The target is the RNA polymerase sigma-70 region 2 domain-containing protein from a Phycisphaerales bacterium.

Target sequence: MNTASGLKSCYRLELRAGSWEWEMQTRTTTQLIEGLRDPANNEAWAGFEARYRAVLIGFARRLDFSADDAEELAQHALAEFAISYRNGRYERGRGRLSSWLIGIARNLASDIRRRRRGEHRAGGESLIAELPAGDAEDEHLSRVWAKERDAAILAEAMGRLRQSARMEEHTMRAFELFVVRGMPAPAVAAECGIDVDSVYVIKNRLIKRLREIVRELTSAYDEGE

Starting minibinder sequence: MKKFEEILDEVDEYLIEFLRNEDKKSLKKAREKFKKIKKEAEKYFSKEALFYSLFLSFIGGEE

Predicted structure:
Amino acid sequence: MNTASGLKSCYRLELRAGSWEWEMQTRTTTQLIEGLRDPANNEAWAGFEARYRAVLIGFARRLDFSADDAEELAQHALAEFAISYRNGRYERGRGRLSSWLIGIARNLASDIRRRRRGEHRAGGESLIAELPAGDAEDEHLSRVWAKERDAAILAEAMGRLRQSARMEEHTMRAFELFVVRGMPAPAVAAECGIDVDSVYVIKNRLIKRLREIVRELTSAYDEGE
Amino acid sequence: MKKFEEILDEVDEYLIEFLRNEDKKSLKKAREKFKKIKKEAEKYFSKEALFYSLFLSFIGGEE
Repeated sequence: MNTASGLKSCYRLELRAGSWEWEMQTRTTTQLIEGLRDPANNEAWAGFEARYRAVLIGFARRLDFSADDAEELAQHALAEFAISYRNGRYERGRGRLSSWLIGIARNLASDIRRRRRGEHRAGGESLIAELPAGDAEDEHLSRVWAKERDAAILAEAMGRLRQSARMEEHTMRAFELFVVRGMPAPAVAAECGIDVDSVYVIKNRLIKRLREIVRELTSAYDEGE
Repeated sequence: MKKFEEILDEVDEYLIEFLRNEDKKSLKKAREKFKKIKKEAEKYFSKEALFYSLFLSFIGGEE
């Protein structure tokens, strides 16, 4: 089958290809967390989930979980954080949000791995592995988190750029011809009925816009060191 | 396979550095790394994934 052997699944490319159904809010981490204090604030919860779900999924995938397990881990981590925050177990001044999310995700990952190893054990006893939280492991998990955060920023920024381009009359057509079909700028200009300088203006505008979005999202993830 | 994903990570790291700080050396490196995997990336999936890969080539190759 030509589709099976020639087409491969790569979650990083699929994430970047715009499986986004909505745009994440650009609130700072502090603003998002404050909104979570009100259980009825569905907008704050949706914004928090949109920001961190992809990061958690990617984090789990780098820890070798299947796609299904990674999505389940992310959902449980988000829910557990919300409960912990509302119960006062997390306070922003006592640590970074990322450290808290990494800790929850690590514990969930450990539970999943233990259950899979122990599925054939007699008695069904759950091994609560007190995995050592060594400094080297914490630094590694933090680096993995940072990589997935940056990947999520790029994916969201690309999604916003595509949405913005779709709303401008000539921009999406010129972008498709220029980028997808590889047409030289003079040919794109002729096809769109605009001059060549306008094609280069569109390119530069798209790059500027992408840079603006990435800087906004970077700032939004900033935990205020 | 693993090498493809590692090179994509390097592309992303250089690209986000360029986007954040306008570091033209990072853009050049992102372009060079992406060229190594461009043909393989085109095999992975949908038009949308191809669009993303070509967009990276566009901004990395036009400078």

All structures and changes in binding described here are computed predictions, not measurements.

## Mutant 1: D12Q/F18Y/F45K

In the binder's first helix, Asp12 forms a salt bridge with target Arg16 and rests against Leu154, while Phe18 grazes target Arg211. The binder's loop residue Phe45 lies against target Leu13 and Glu14. When D12Q/F18Y/F45K is applied, contact with the target is predicted to strengthen, and this mutant becomes the incumbent, the best design so far.

Gln12 hydrogen-bonds to the backbone of target Lys147 and meets Ala151. Tyr18 remains peripheral, and Lys45 has no lasting partner. The binder shifts, giving up contacts with target Arg12 and Leu13, while its Phe51 and Phe55 settle onto target Leu154. Better hydrophobic seating may explain the gain, but no single swap can be credited.

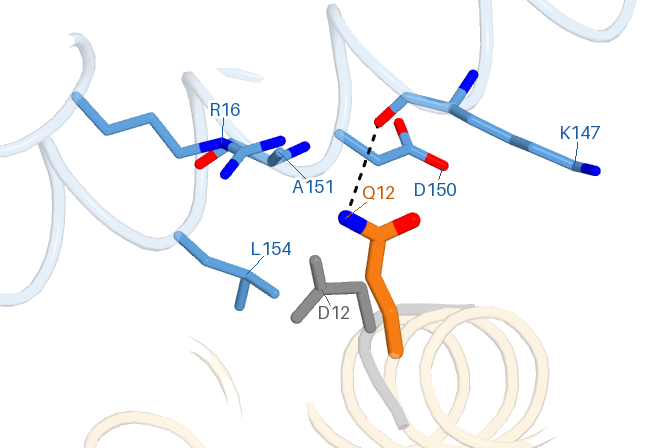
D12Q near target Arg16, Lys147, Ala151 and Leu154, with the old side chain in gray, the new one in orange and target residues in blue. Only one of the repeated predictions is pictured each time, with dashes for its possible hydrogen bonds; a bond that most other predictions lack is treated as absent in the text.

## Mutant 2: E48K

Glu48, in the binder's third helix, has no stable target contact in the incumbent. In simulations of the complex, the E48K variant is predicted to bind more favorably and becomes the new incumbent.

Lys48 forms a salt bridge with target Glu148, although it also approaches the positive Arg62. Reversing the charge probably suits the acidic neighbor enough to offset that repulsion.

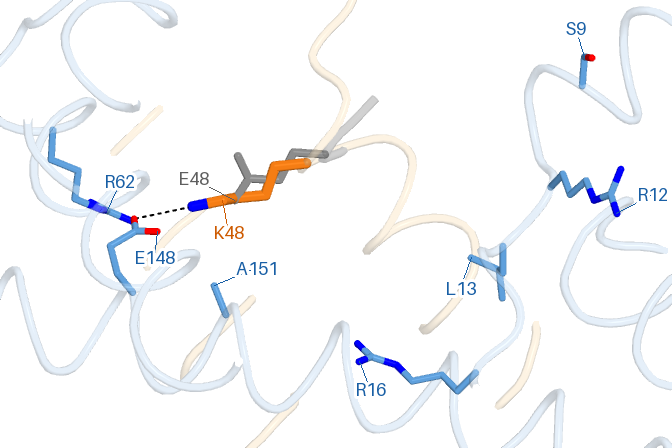
E48K with target Arg62, Glu148 and Ala151.

## Mutant 3: D9E/E13R/R20E

All three sites lie in the binder's first helix. Asp9 pairs with target Arg62 and Lys147, and Glu13 brushes Lys147. Arg20 sits near target Arg149, forms a salt bridge with Asp150, and both packs against and hydrogen-bonds to Thr218. With D9E/E13R/R20E in place, the binder is predicted to underperform the incumbent.

Glu9 preserves the aspartate's salt bridges, and Arg13 picks up target Asp150. Glu20 still touches target Thr218 and gains a backbone hydrogen bond with Arg215, but loses the arginine's polar links. An acid close to Asp150 is a plausible cost, though it is not tested alone.

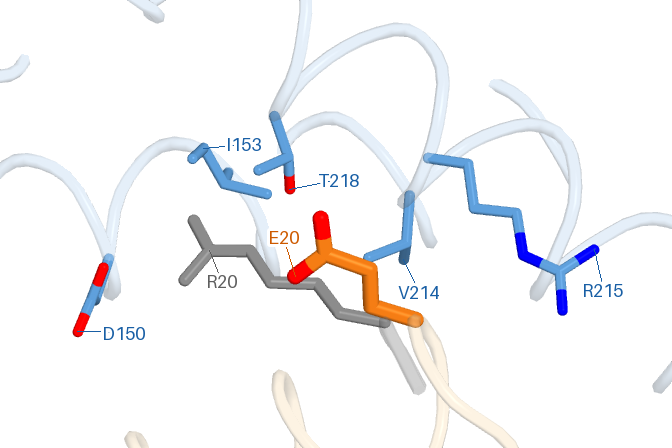
R20E with target Asp150, Arg215 and Thr218.

## Mutant 4: E13Q

The binder's Glu13 only skims target Lys147. The forecast for E13Q is a neutral change, so the incumbent stays.

Gln13 makes no persistent contact. Removing the charge has little effect, which suggests that the glutamate contributes little.

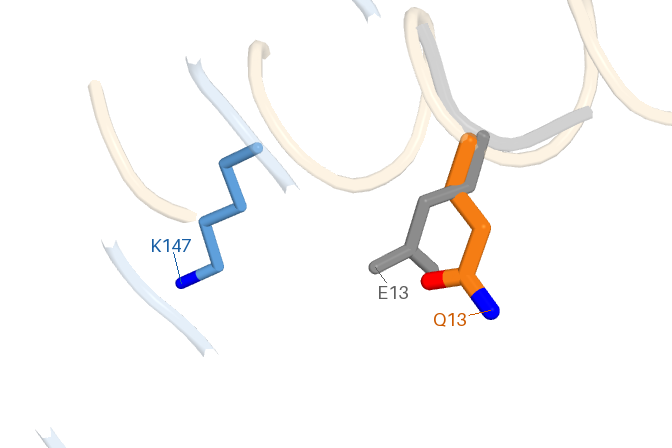
E13Q beside target Lys147.

## Mutant 5: D9E/L19I/R20S

Along the binder's first helix, Asp9 pairs with target Arg62 and Lys147, Leu19 sits against Leu210 and Val214, and Arg20 engages Asp150 and Thr218. When D9E/L19I/R20S is applied, contact with the target is expected to weaken sharply.

Glu9 keeps only Arg62, as the binder's Glu13 takes over Lys147. Ile19 keeps only Val214, and the short Ser20 loses hold of the target. The binder's Ile16 also leaves target Ile153. Losses all along this helix probably add up.

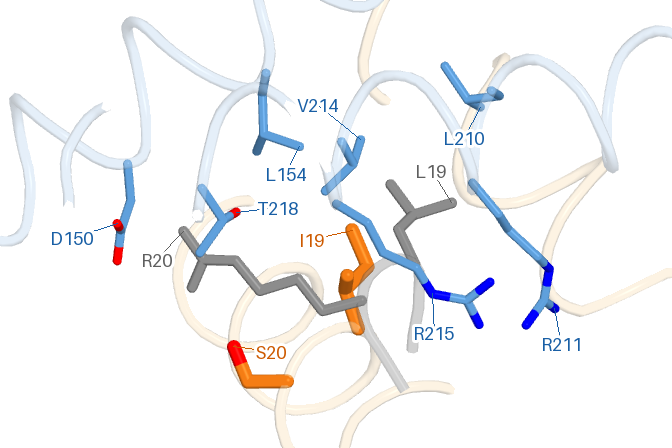
L19I/R20S with target Asp150, Leu210, Val214 and Thr218.

## Mutant 6: E22L/L54E/F55L

The binder's loop residue Glu22 lies against target Arg211 and forms a salt bridge with it. In the third helix, Leu54 lightly touches target Val179 and Val180, and Phe55 covers Leu154, Met158 and Leu210. In simulations, the E22L/L54E/F55L variant is predicted to bind about as favorably as the incumbent, and is not carried forward.

Leu22 still leans on Arg211 without the charge pairing, Glu54 stays marginal, and Leu55 retains only Met158. These thinner contacts do not explain the even result, although leucine does keep position 55 hydrophobic.

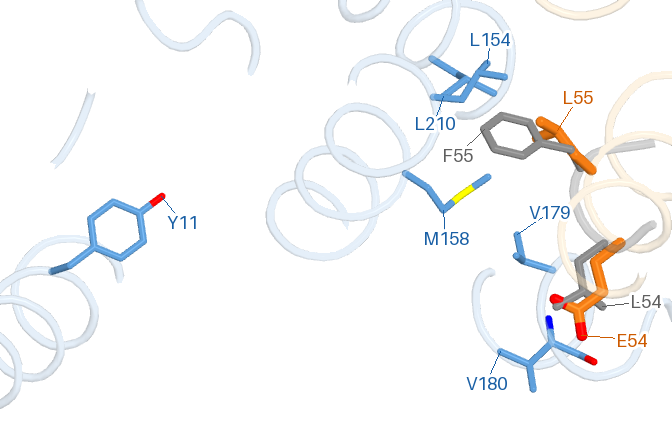
F55L/L54E with target Leu154, Met158, Val179, Val180 and Leu210.

## Mutant 7: R20Y/L54N/F55G

The binder's Arg20 holds target Asp150 and Thr218, Leu54 borders Val179 and Val180, and Phe55 lies on Leu154, Met158 and Leu210. With R20Y/L54N/F55G in place, the modelled binder falls far below the incumbent.

Tyr20 keeps the hydrogen bond to Thr218 and touches Val214, but cannot form a salt bridge. Asn54 and Gly55 make backbone hydrogen bonds with target Arg181 and Glu176, respectively. The binder moves, bringing its Arg31 to target Phe178 and Val179 and pulling Asp9 and Gln12 off Lys147. Glycine removes a hydrophobic side chain and tends to destabilize helices, making it a likely contributor.

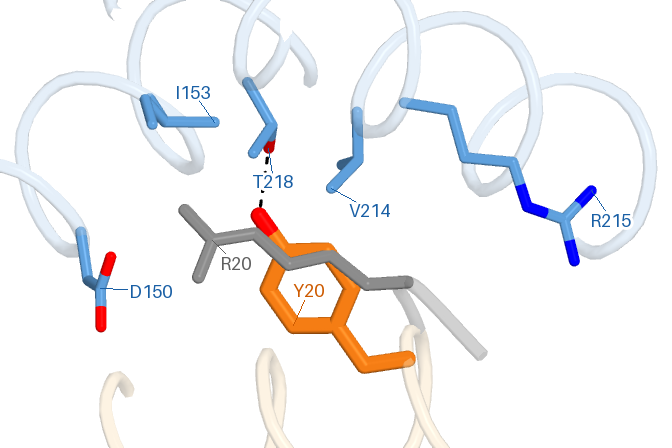
R20Y with target Asp150, Val214 and Thr218.

## Mutant 8: L50F/L54I/F58N

In the binder's third helix, Leu50 has no regular partner and Leu54 grazes target Val179 and Val180. Phe58 occupies a hydrophobic patch formed by target Leu161, Phe178, Val179, Leu206 and Ile207. The predicted result for L50F/L54I/F58N is a setback.

Phe50 just reaches Val180, and Ile54 nestles against target Met158, Phe175, Val179 and Val180. Asn58, however, makes only glancing contacts, and the binder's Phe55 leaves target Leu154. A small polar amide is probably a poor cover for this nonpolar patch.

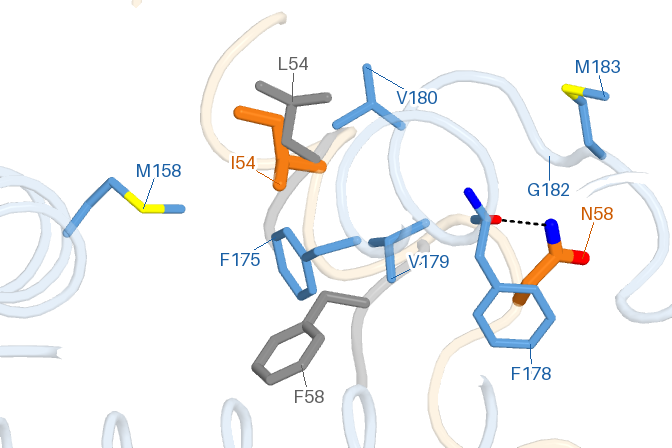
F58N/L54I, with the old binder laid onto the new pose, near target Met158, Phe175, Phe178 and Val179.

## Mutant 9: E22D/F58Y/I59V

The binder's Glu22 pairs with target Arg211, Phe58 fills the patch around Leu161 and Ile207, and neighboring Ile59 also rests on Ile207. When E22D/F58Y/I59V is applied, contact with the target is expected to weaken.

Asp22 preserves the salt bridge. Tyr58 gains packing and a backbone hydrogen bond with target Lys203 but loses Leu161 and Ile207, while the shorter Val59 hardly reaches Ile207. Uncovering that isoleucine may be the cost, and either third-helix swap could be responsible.

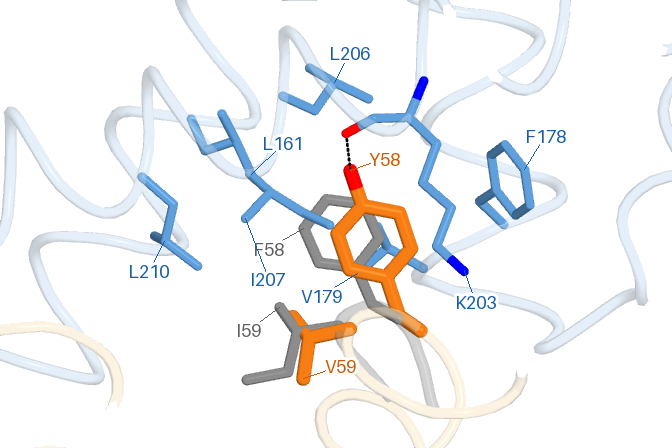
F58Y/I59V with target Leu161, Lys203 and Ile207.

## Mutant 10: Y52K

Tyr52, in the binder's third helix, rests on target Leu154. In simulations, the Y52K variant is predicted to bind far less favorably than the incumbent.

Lys52 finds no steady partner, though the binder's Gln12 now touches Leu154. The lost contact seems too modest to explain so large a drop. The ring may also support the binder's fold, or a positive charge may be unwelcome near target Arg62.

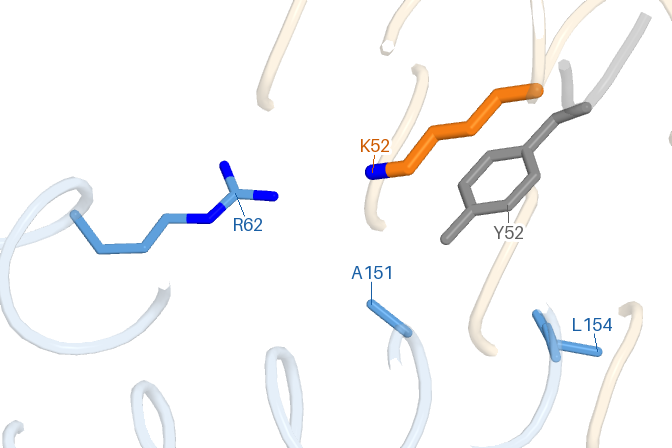
Y52K with target Arg62, Ala151 and Leu154.

## Mutant 11: D9N

The binder's Asp9 forms salt bridges with target Arg62 and Lys147. With D9N in place, the binder is expected to underperform the incumbent.

Asn9 retains only a hydrogen bond to Arg62. Since asparagine is nearly the same size as aspartate, the loss points to the negative charge as the useful feature.

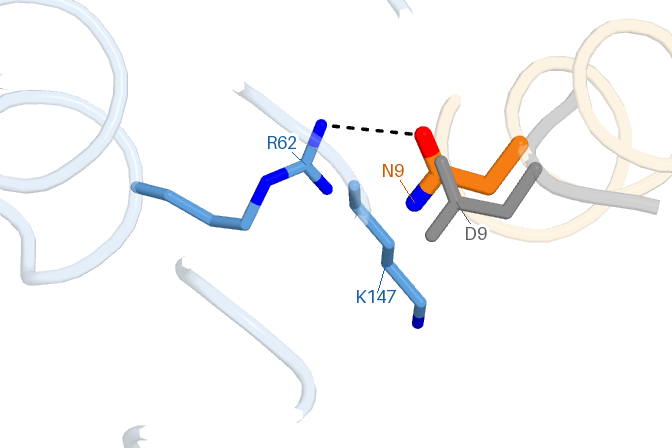
D9N with target Arg62 and Lys147.

## Mutant 12: D9S

This swap again replaces the binder's Asp9, the partner of target Arg62 and Lys147. The forecast for D9S is a large setback.

Ser9 scarcely reaches either residue. The binder's Glu13 pairs with Lys147 and its Leu54 meets target Val180, without making up the difference. Serine probably fares worse than asparagine because it loses the hydrogen bond as well as the charge.

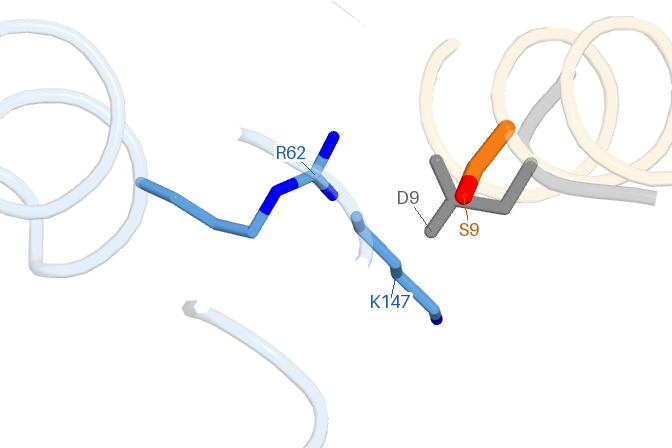
D9S with target Arg62 and Lys147.

## Mutant 13: E13I

The binder's Glu13 sits at the fringe of the interface, by target Lys147. When E13I is applied, contact with the target is predicted to remain about the same, and the incumbent stays.

Ile13, like glutamine before it, has no lasting contact. Tolerance of both polar and hydrophobic residues suggests that this position mostly faces solvent.

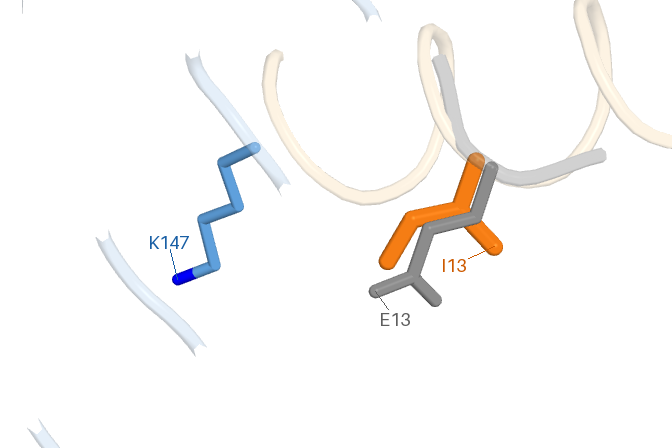
E13I beside target Lys147.

## Mutant 14: L54I

The binder's Leu54 lightly touches target Val179 and Val180. In simulations, the L54I variant is expected to bind about as favorably as the incumbent, and is not kept.

Ile54 grazes target Met158 and Val179, while the binder's Phe58 loses Phe178. The fuller packing of mutant 8 does not recur, so it apparently depends on the accompanying swaps. This neutral result also directs suspicion for that mutant's setback toward its other swaps.

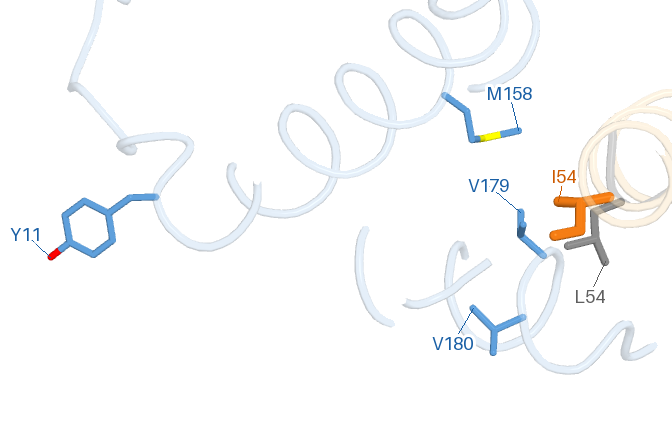
L54I with target Met158, Val179 and Val180.

## Mutant 15: F58W

The binder's Phe58 contacts target Leu161, Phe178, Val179, Leu206 and Ile207. With F58W in place, the binder is predicted to roughly match the incumbent, which is retained.

Trp58 keeps those partners and adds target Leu210 and a backbone hydrogen bond with Lys203. The binder's Glu62 also meets target Tyr200. The patch evidently accommodates a larger ring, but the extra contacts bring no clear benefit.

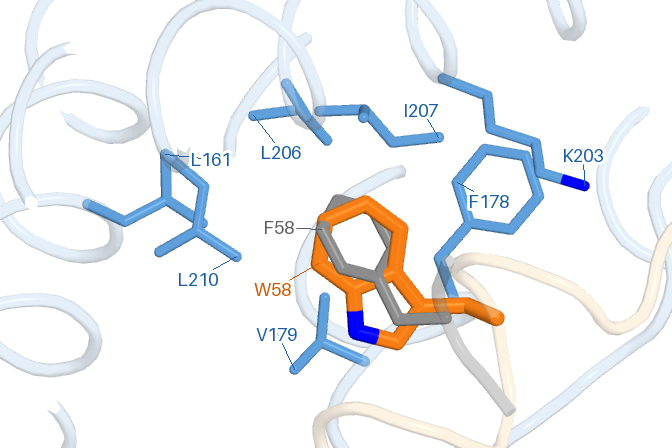
F58W with target Leu161, Phe178, Lys203, Ile207 and Leu210.

## Mutant 16: F58L

The site is again the binder's Phe58, whose ring spans the target patch from Leu161 and Phe178 to Ile207. The predicted result for F58L is an improvement, and it becomes the incumbent.

Leu58 keeps target Val179, Leu206 and Ile207 but gives up Leu161 and Phe178, and the binder's Tyr52 leaves target Leu154. The contacts alone do not explain the gain. A compact, helix-favoring hydrophobic residue may fit with less strain than a ring.

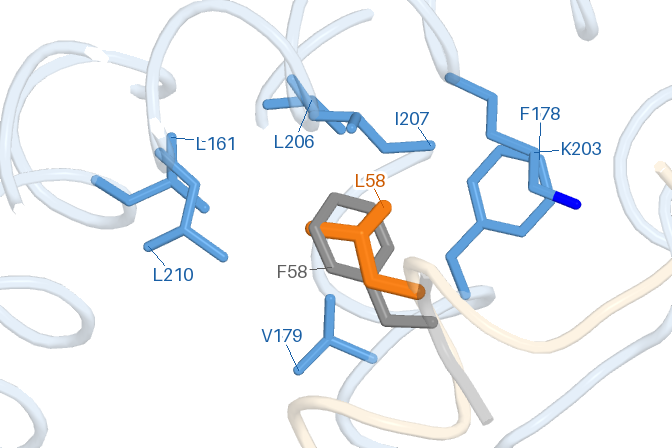
F58L with target Leu161, Phe178, Val179, Leu206 and Ile207.

## What the target wants

The best design carries D12Q/F18Y/F45K/E48K/F58L. It is predicted to bind far better than the start, and its interface is modelled with confidence.

Final sequence: MKKFEEILDEVQEYLIEYLRNEDKKSLKKAREKFKKIKKEAEKYKSKKALFYSLFLSLIGGEE

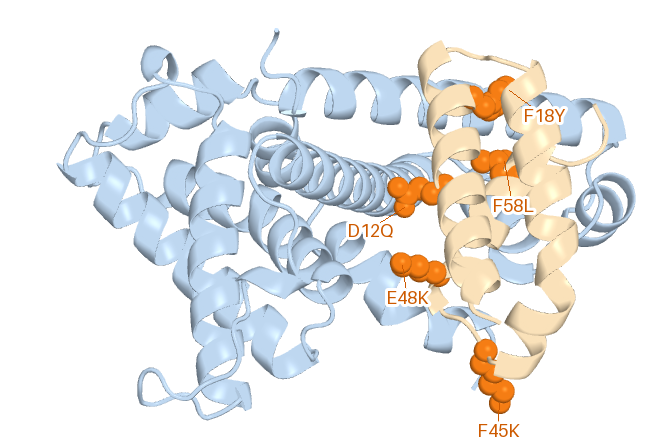
The whole final complex, with the target in pale blue, the binder in pale orange and side chains that differ from the start as orange spheres.

On the binder's first helix, the predictions favor a negative charge at position 9, facing target Arg62 and Lys147. Gln12 hydrogen-bonds to the target backbone, while Ile16 and Leu19 cover target Ile153, Leu154, Leu210 and Val214. Arg20, paired with target Asp150, looks worth keeping, although it is only ever replaced alongside other swaps.

On the third helix, they favor hydrophobic side chains: Phe51 and Phe55 over target Leu154 and Met158, Leu58 against Val179, Leu206 and Ile207, and Ile59 on Ile207. Tyrosine is preferred to lysine at binder position 52, even though its target contact is absent from the final model. Lysine is preferred to glutamate at 48, although its salt bridge also fails to persist. Binder positions 13 and 54 appear more forgiving.

The predictions argue most directly against neutralizing Asp9 or putting lysine at 52. With less certainty, they discourage glycine at 55 and polar groups at 58, where a hydrophobic side chain of moderate size fares best.